The binder covers a surface of helices, loops and strands on a Cyanovirin-N domain-containing protein from Cladosporiaceae, where exposed tryptophans lie among polar side chains.

Target: MKPSTILPILILLFPQALAATDYQNAMTCGQRFPRINGAIEKFCYKKNTSGVVTNDLVIPSAYASIGSMFYGLRGNKLVVQITGQCSPAQWVPAQWCLSQFHEMCAQASHPLGWTWRNYGNYGCQRFEIKGG

Starting nanobody: QVQLQESGGGLVQPGGSLRLSCAASGRTSSYYADGWFRQAPGKGREFVASIDWDGSYTDYTDSVKGRFTISRDNAKNTMYLQMNNLKPEDTATYYCARVDFYASGGYSDYEAHWGQGTQVTVSS

Backbone model:
């Protein structure tokens, strides 16, 4: 089957626009904002006191609202966090945490990478990359 | 609305096996994650294992690696947890969970759906 002229042109111009992958977003985030990309991975791979990834991030939680703090190249404080009040508490799988933050970071219009997005029909999970 | 129903819990001797099932009904997303959590008396709810919608990625907490296997049957919309070599410390109420992802670019999120729990008791 041959694609239509419009479909092949769109695919060639934006090969990831219709099926953007977490890998592509992570690469873009790492190129634009490497400090934020590292903070996303540190935050989303929540670890217990033994250093083991637990994949048990829930909203709300102290871990999520405190977030992962890091410093930019000029010493400016930045935070990756998820705030909001979900009742009952909502599980955020690590792969979901990574893919949403990578996309937010890759698409951020602010020159320092600050961005936020509410998720779900109730908007109770506020994913946020912000200044501290 | 997604509804989750666990089954397969029970009483078993140490070293025994059980298979838990989590049947999902209602709306189906193209992208989701399913998981098992457990809660022992006096403890918080603990992650056990997870599997993505197509089975390509699985994850396990360290204490169950090599003993538990998560799997899914997409035709039945059912997730399974095969638990082998059970130990008294595996005693808990086991909950399944599902989180839906956006298939078209990821801007709406759902609250996690929890099952009601099934009891697993490992004692001699």
């Amino acid at each position: 089957m041959k694609p239509s002229t419009i479909l092949p042109i769109l695919i060639l111009l934006f090969p990831q626009a219709l099926a953007a992958t977490d890998y592509q977003n992570a690469m873009t985030c790492g190129q634009r904002f490497p400090r934020i990309n590292g903070a996303i991975e540190k935050f989303c791979y929540k670890k217990n006191t033994s250093g083991v990834v637990t994949n048990d991030l829930v909203i709300p939680s102290a871990y999520a609202s405190i977030g992962s703090m890091f410093y930019g190249l000029r010493g400016n404080k930045l935070v990756v966090q998820i705030t909001g009040q979900c009742s009952p508490a909502q599980w955020v799988p690590a792969q979901w945490c990574l893919s949403q933050f990578h996309e937010m970071c890759a698409q951020a219009s602010h020159p320092l990478g600050w961005t936020w997005r509410n998720y779900g029909n109730y908007g109770c999970q506020r994913f946020e990359i912000k200044g501290g | 609305q997604v509804q989750l129903q666990e089954s397969g819990g029970g009483l078993v001797q140490p070293g025994g096996s059980l298979r838990l099932s989590c049947a999902a009904s209602g709306r189906t997303s193209s992208y989701y994650a399913d998981g098992w959590f457990r809660q022992a008396p006096g403890k918080g709810r603990e992650f056990v294992a997870s599997i993505d919608w197509d089975g390509s990625y699985t994850d396990y907490t360290d204490s169950v690696k090599g003993r538990f296997t998560i799997s899914r049957d997409n035709a039945k919309n059912t997730m399974y947890l095969q638990m082998n070599n059970l130990k008294p410390e595996d005693t808990a109420t086991y909950y399944c969970a599902r989180v839906d992802f956006y298939a078209s670019g990821g801007y709406s999120d759902y609250e996690a759906h929890w099952g009601q729990g099934t009891q697993v008791t490992v004692s001699s």

Every structure here, like every gain, loss or tie, is computed rather than measured. Numbering is sequential along each chain, not by an antibody scheme. Each round makes substitutions in the running best binder, initially the starting nanobody.

Should I prioritize Ala33 to Thr in CDR1 with Tyr107 to Arg in CDR3?

Result: Yes, predicted binding rises sharply, and both carry forward. Ala33 touches the target's Pro93; threonine keeps that contact, adds Trp91 and hydrogen-bonds to Gln95 and Trp96. Arg107 only grazes target Arg117, against which the tyrosine packs. Threonine's hydroxyl seems the likelier source of the gain, but neither substitution is tested alone.

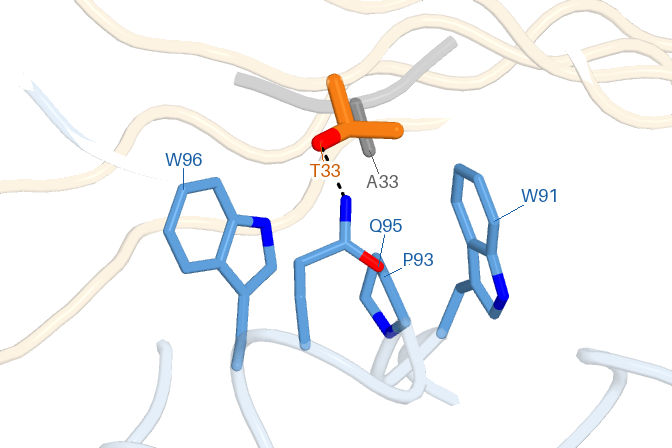
Ala33 to Thr, with the old side chain gray, the new one orange, and target Trp91, Pro93, Gln95 and Trp96 blue. The close-ups each come from a single predicted structure, whose polar contacts are dashed; the discussion ignores those that don't recur across predictions.

Plainly, do Phe101 to Leu, Ala103 to Ser and Ala112 to Tyr, all in CDR3, help or harm?

Result: They harm predicted binding badly and are dropped. Leu101 loses the phenylalanine's packing against target Leu18 and Trp96, and position 103 still has no lasting contact. Tyr112 reaches more of the target than alanine, but the binder shifts. Losing an aromatic ring from a hydrophobic patch may contribute.

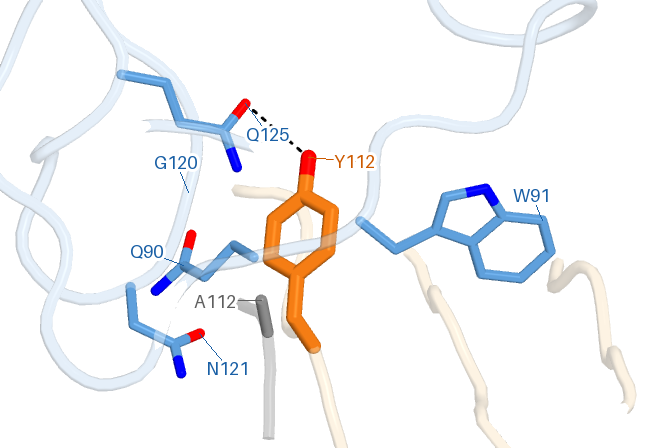
Ala112 to Tyr beside target Gln90, Trp91, Gly120, Asn121 and Gln125.

Could you check whether Thr33 to Ile, Ala103 to Tyr and Ala112 to Thr give the target a stronger partner than the running best?

Result: No, a much weaker one is predicted. Ile33 packs on target Trp91, Pro93 and Trp96 but lacks threonine's hydrogen bonds. Tyr103 reaches target Leu18, while Thr112 trades a backbone hydrogen bond with target Asn121 for bonds with Gln90 and Trp91. The lost bonds may outweigh these additions.

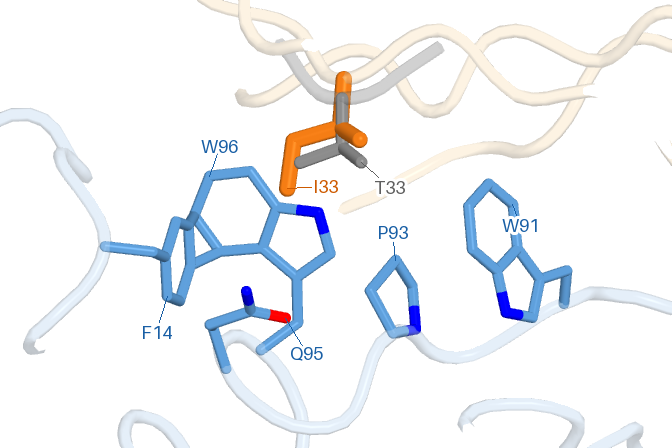
Thr33 to Ile beside target Trp91, Pro93, Gln95 and Trp96.

Does Val99 to Pro with Arg107 to Tyr, both in CDR3, improve binding, or is it a liability?

Result: It is a serious predicted liability. Val99 rests against target Trp91, Pro93 and Trp96, whereas the variant cannot be placed reliably. Proline may distort the loop, though the reversion at 107 could also matter.

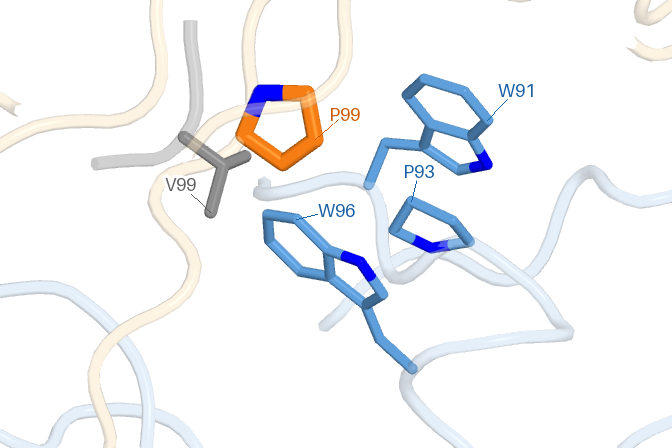
Val99 to Pro beside target Trp91, Pro93 and Trp96.

Does Asp34 to Glu in CDR1 with Ala112 to Tyr deserve priority?

Result: No, predicted binding falls. Either acid at 34 only brushes target Trp91. Tyr112 keeps alanine's contacts and adds target Trp91, Val92, Gly120 and Gln125, but binder Tyr110 stops packing on the last two. The tyrosines may compete for space.

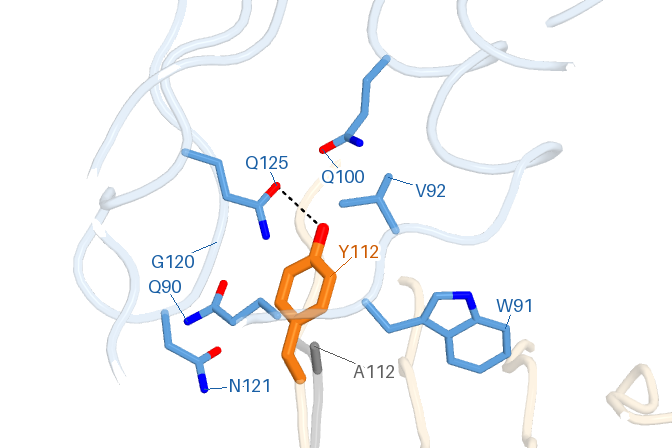
Ala112 to Tyr among target Gln90, Trp91, Val92, Gly120, Asn121 and Gln125.

Do the CDR3 substitutions Ala97 to Leu, Phe101 to Trp and Arg107 to Phe help or harm?

Result: They greatly harm predicted binding. Leu97 still meets target Trp91, Trp101 adds target Pro15, and Phe107 hardly touches the target. The binder moves, and its framework Trp114 comes off target Trp91, suggesting that the added bulk fits poorly.

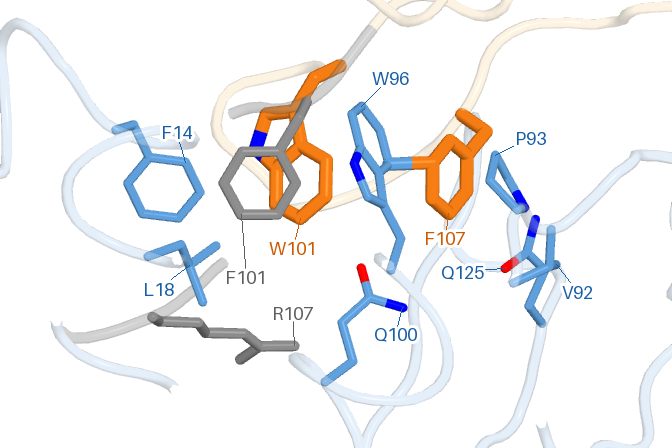
Phe101 to Trp and Arg107 to Phe, with target Leu18, Pro93, Trp96 and Gln100.

Would Thr33 to Ala with Ala97 to Gln make a stronger partner?

Result: No, a far weaker one is expected, with no dependable placement on the target. Alanine removes the hydroxyl that bonds to target Gln95 and Trp96, and glutamine puts a long polar chain where a methyl meets target Trp91. Either could be responsible.

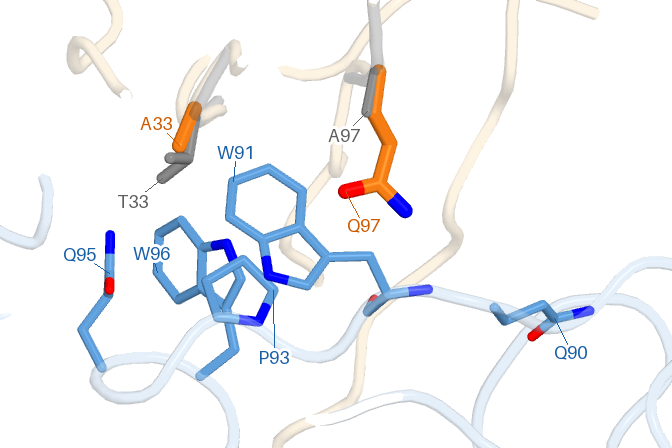
Thr33 to Ala and Ala97 to Gln, laid onto the earlier design's pose, near target Trp91, Gln95 and Trp96.

Is Trp53 to Val in CDR2 an improvement or a liability?

Result: Neither; predicted binding is about the same, and the running best keeps tryptophan. Valine gives up the contact with target Trp96, while binder Ser108 gains a hydrogen bond to target Gln100. The ring's contact appears either dispensable or offset by adjustments elsewhere.

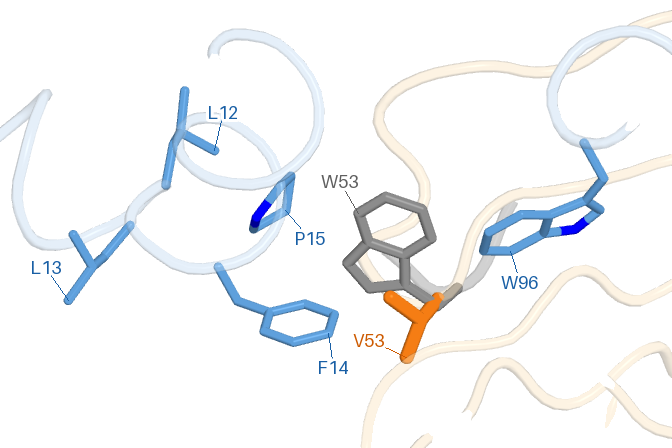
Trp53 to Val near target Leu13, Phe14, Pro15 and Trp96.

Should I prioritize Ala97 to Leu, Val99 to Trp and Gly106 to Gln in CDR3?

Result: No, predicted binding falls steeply, and the variant's position is uncertain. In the running best, Ala97 and Val99 both lie against target Trp91, while Gly106 has no stable contact. Enlarging the first two may crowd that ring.

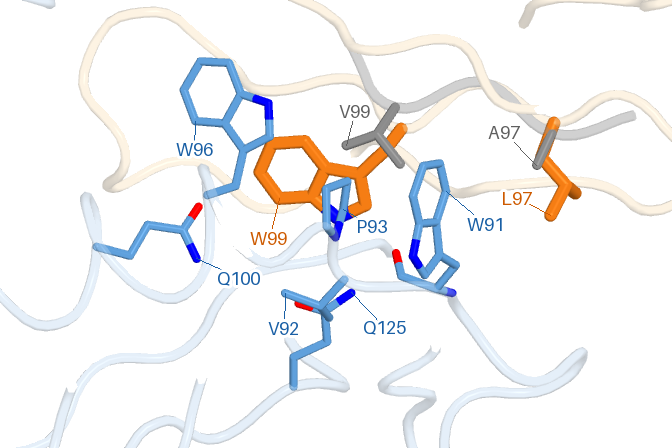
Val99 to Trp and Ala97 to Leu beside target Trp91, Pro93 and Trp96.

Put simply, does Asp34 to Gly with Val99 to Trp help or harm?

Result: It harms modelled binding severely. Position 34 stays marginal. Trp99 keeps target Pro93 and Trp96 but swaps Trp91 for Val92; the binder shifts, and its Tyr110 loses packing on target Gly120 and Gln125. Tryptophan may be too large here, although glycine could also loosen CDR1.

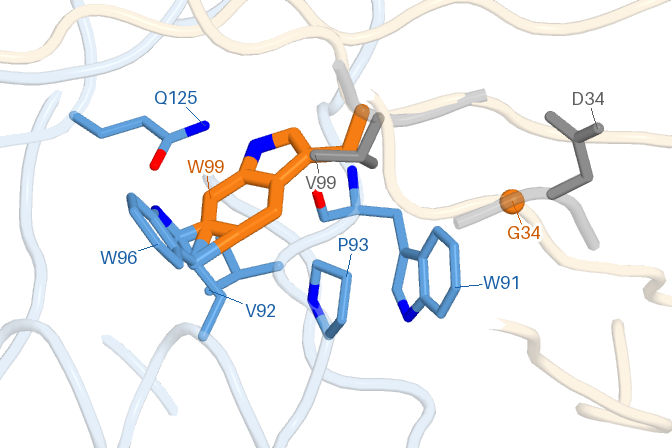
Val99 to Trp and Asp34 to Gly beside target Trp91, Val92, Pro93 and Trp96.

Could Thr33 to Asn with Val99 to Leu give the target a stronger partner?

Result: No, the prediction is a much weaker one, without a trustworthy bound arrangement. Thr33 and Val99 both fit against target Trp91 and Pro93. Their replacements keep similar polarity but branch farther from the backbone, so shape probably matters.

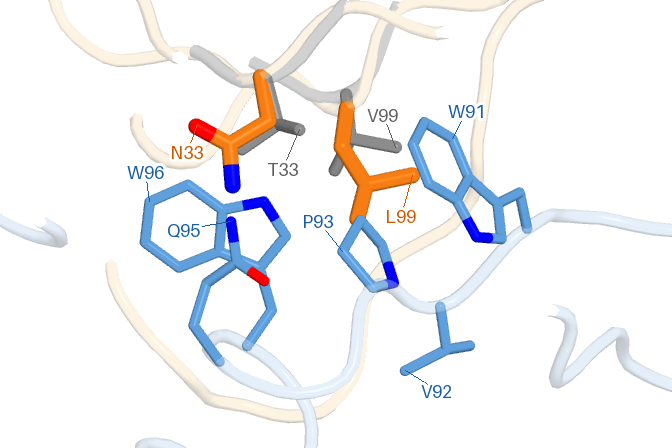
Thr33 to Asn and Val99 to Leu, laid onto the earlier design's pose, near target Trp91, Pro93, Gln95 and Trp96.

Does Tyr110 to Asn in CDR3 improve binding, or is it a liability?

Result: It improves predicted binding greatly and joins the running best. Tyrosine packs on target Gln100, Tyr119, Gly120 and Gln125, hydrogen-bonding to the last. Asparagine sheds that packing and bonds to both glutamines. Binder Ser50 also gains a hydrogen bond to target Asn55, as does the backbone of binder Gly106 to target Gln107. This round isolates the substitution; the small amide probably suits its polar neighbours and lets the loop settle.

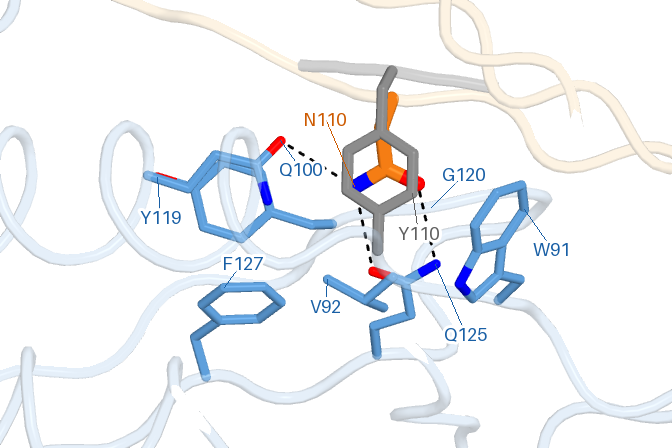
Tyr110 to Asn among target Gln100, Tyr119, Gly120 and Gln125.

When choosing binders to make, should I prioritize Asp59 to Asn in CDR2 with Ala103 to Arg and Ala112 to Asn?

Result: Yes, predicted binding rises, and all three carry forward. Asp59 merely skims target Asn55, whereas asparagine packs on target Thr54 and Asn55 and hydrogen-bonds to the Val53 backbone. Ala103 hardly reaches the target, but arginine touches its Thr21 and forms salt bridges with its Asp22 and Glu103. Asn112 adds a bond to the target's Trp91 backbone, though binder Trp114 loses its contacts. Charge pairing plausibly helps, but the credit cannot be divided.

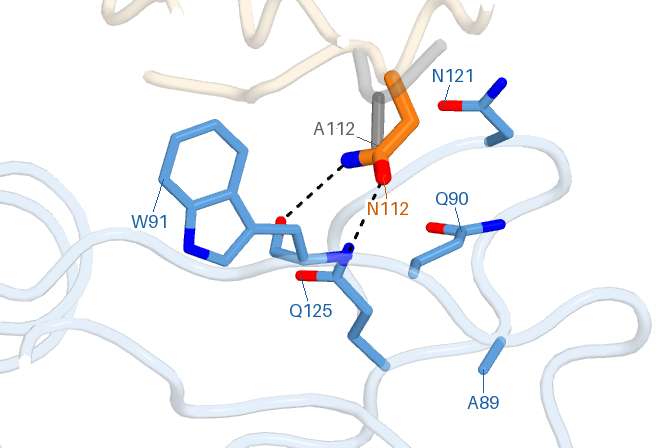
Ala112 to Asn beside target Ala89, Gln90, Trp91 and Asn121.

Do Asp34 to Gly, Ser56 to Ala in CDR2 and Arg103 to Lys help or harm?

Result: They harm predicted binding. Contacts at 34 and 56 remain negligible, while Lys103 loses the salt bridges to target Asp22 and Glu103 despite keeping the charge. Arginine's broader, longer-reaching tip may span the acids better, though the other substitutions could contribute.

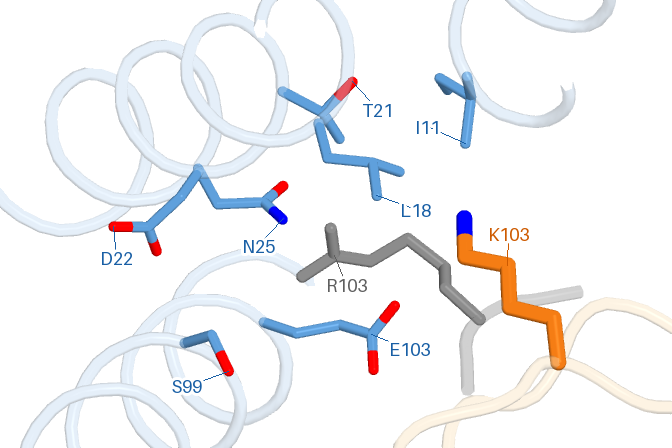
Arg103 to Lys near target Thr21, Asp22 and Glu103.

Would Tyr31 to Trp in CDR1, Val99 to Tyr and Arg103 to Gln make a stronger partner than the running best?

Result: No, a weaker one is predicted. Trp31 adds target Phe14 and Pro15, and Tyr99 adds target Val92 and a hydrogen bond to Gln100. However, neutral Gln103 loses the salt bridges, and binder Asn59 lets go of target Val53 and Asn55. The extra packing apparently fails to compensate.

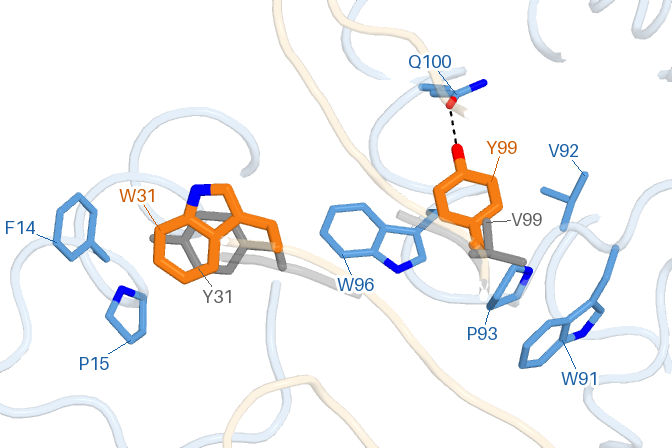
Val99 to Tyr and Tyr31 to Trp, with target Phe14, Pro15, Trp91, Trp96 and Gln100.

The best design overall carries Thr33, Asn59, Arg103, Arg107, Asn110 and Asn112. Its interface is confidently modelled, and it is predicted to bind far better than the start.

Final nanobody: QVQLQESGGGLVQPGGSLRLSCAASGRTSSYYTDGWFRQAPGKGREFVASIDWDGSYTNYTDSVKGRFTISRDNAKNTMYLQMNNLKPEDTATYYCARVDFYRSGGRSDNENHWGQGTQVTVSS

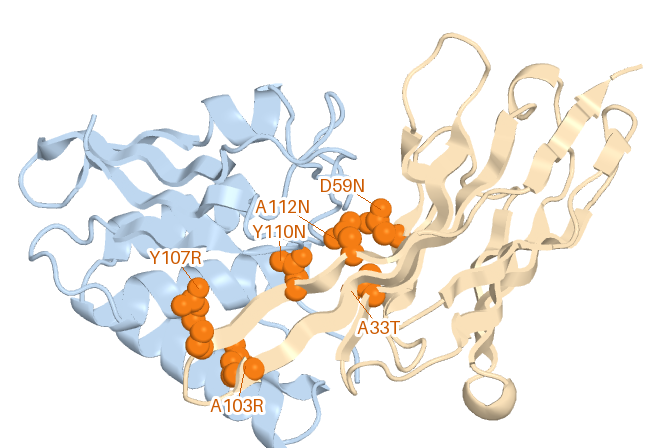
The final complex, with the target pale blue, the binder pale orange and the side chains that differ from the start as orange spheres.

What does this target want from a binder? Around its Trp91, Pro93 and Trp96, the predictions favor compact binder residues: hydrogen-bonding Thr33, small Ala97 and branched Val99, flanked by aromatic Phe101. Elsewhere they favor polar partners, most clearly Asn110 for target Gln100 and Gln125. Arg103 for target Asp22 and Glu103 is supported jointly with Asn59 and Asn112, which bond to the target's backbone.

The predictions discourage replacing Thr33, Val99 or Arg103, enlarging Ala97, or putting tyrosine at binder position 110 or 112, although only the effect at 110 is isolated. Overall, they favor close fit and matched polar groups over added bulk.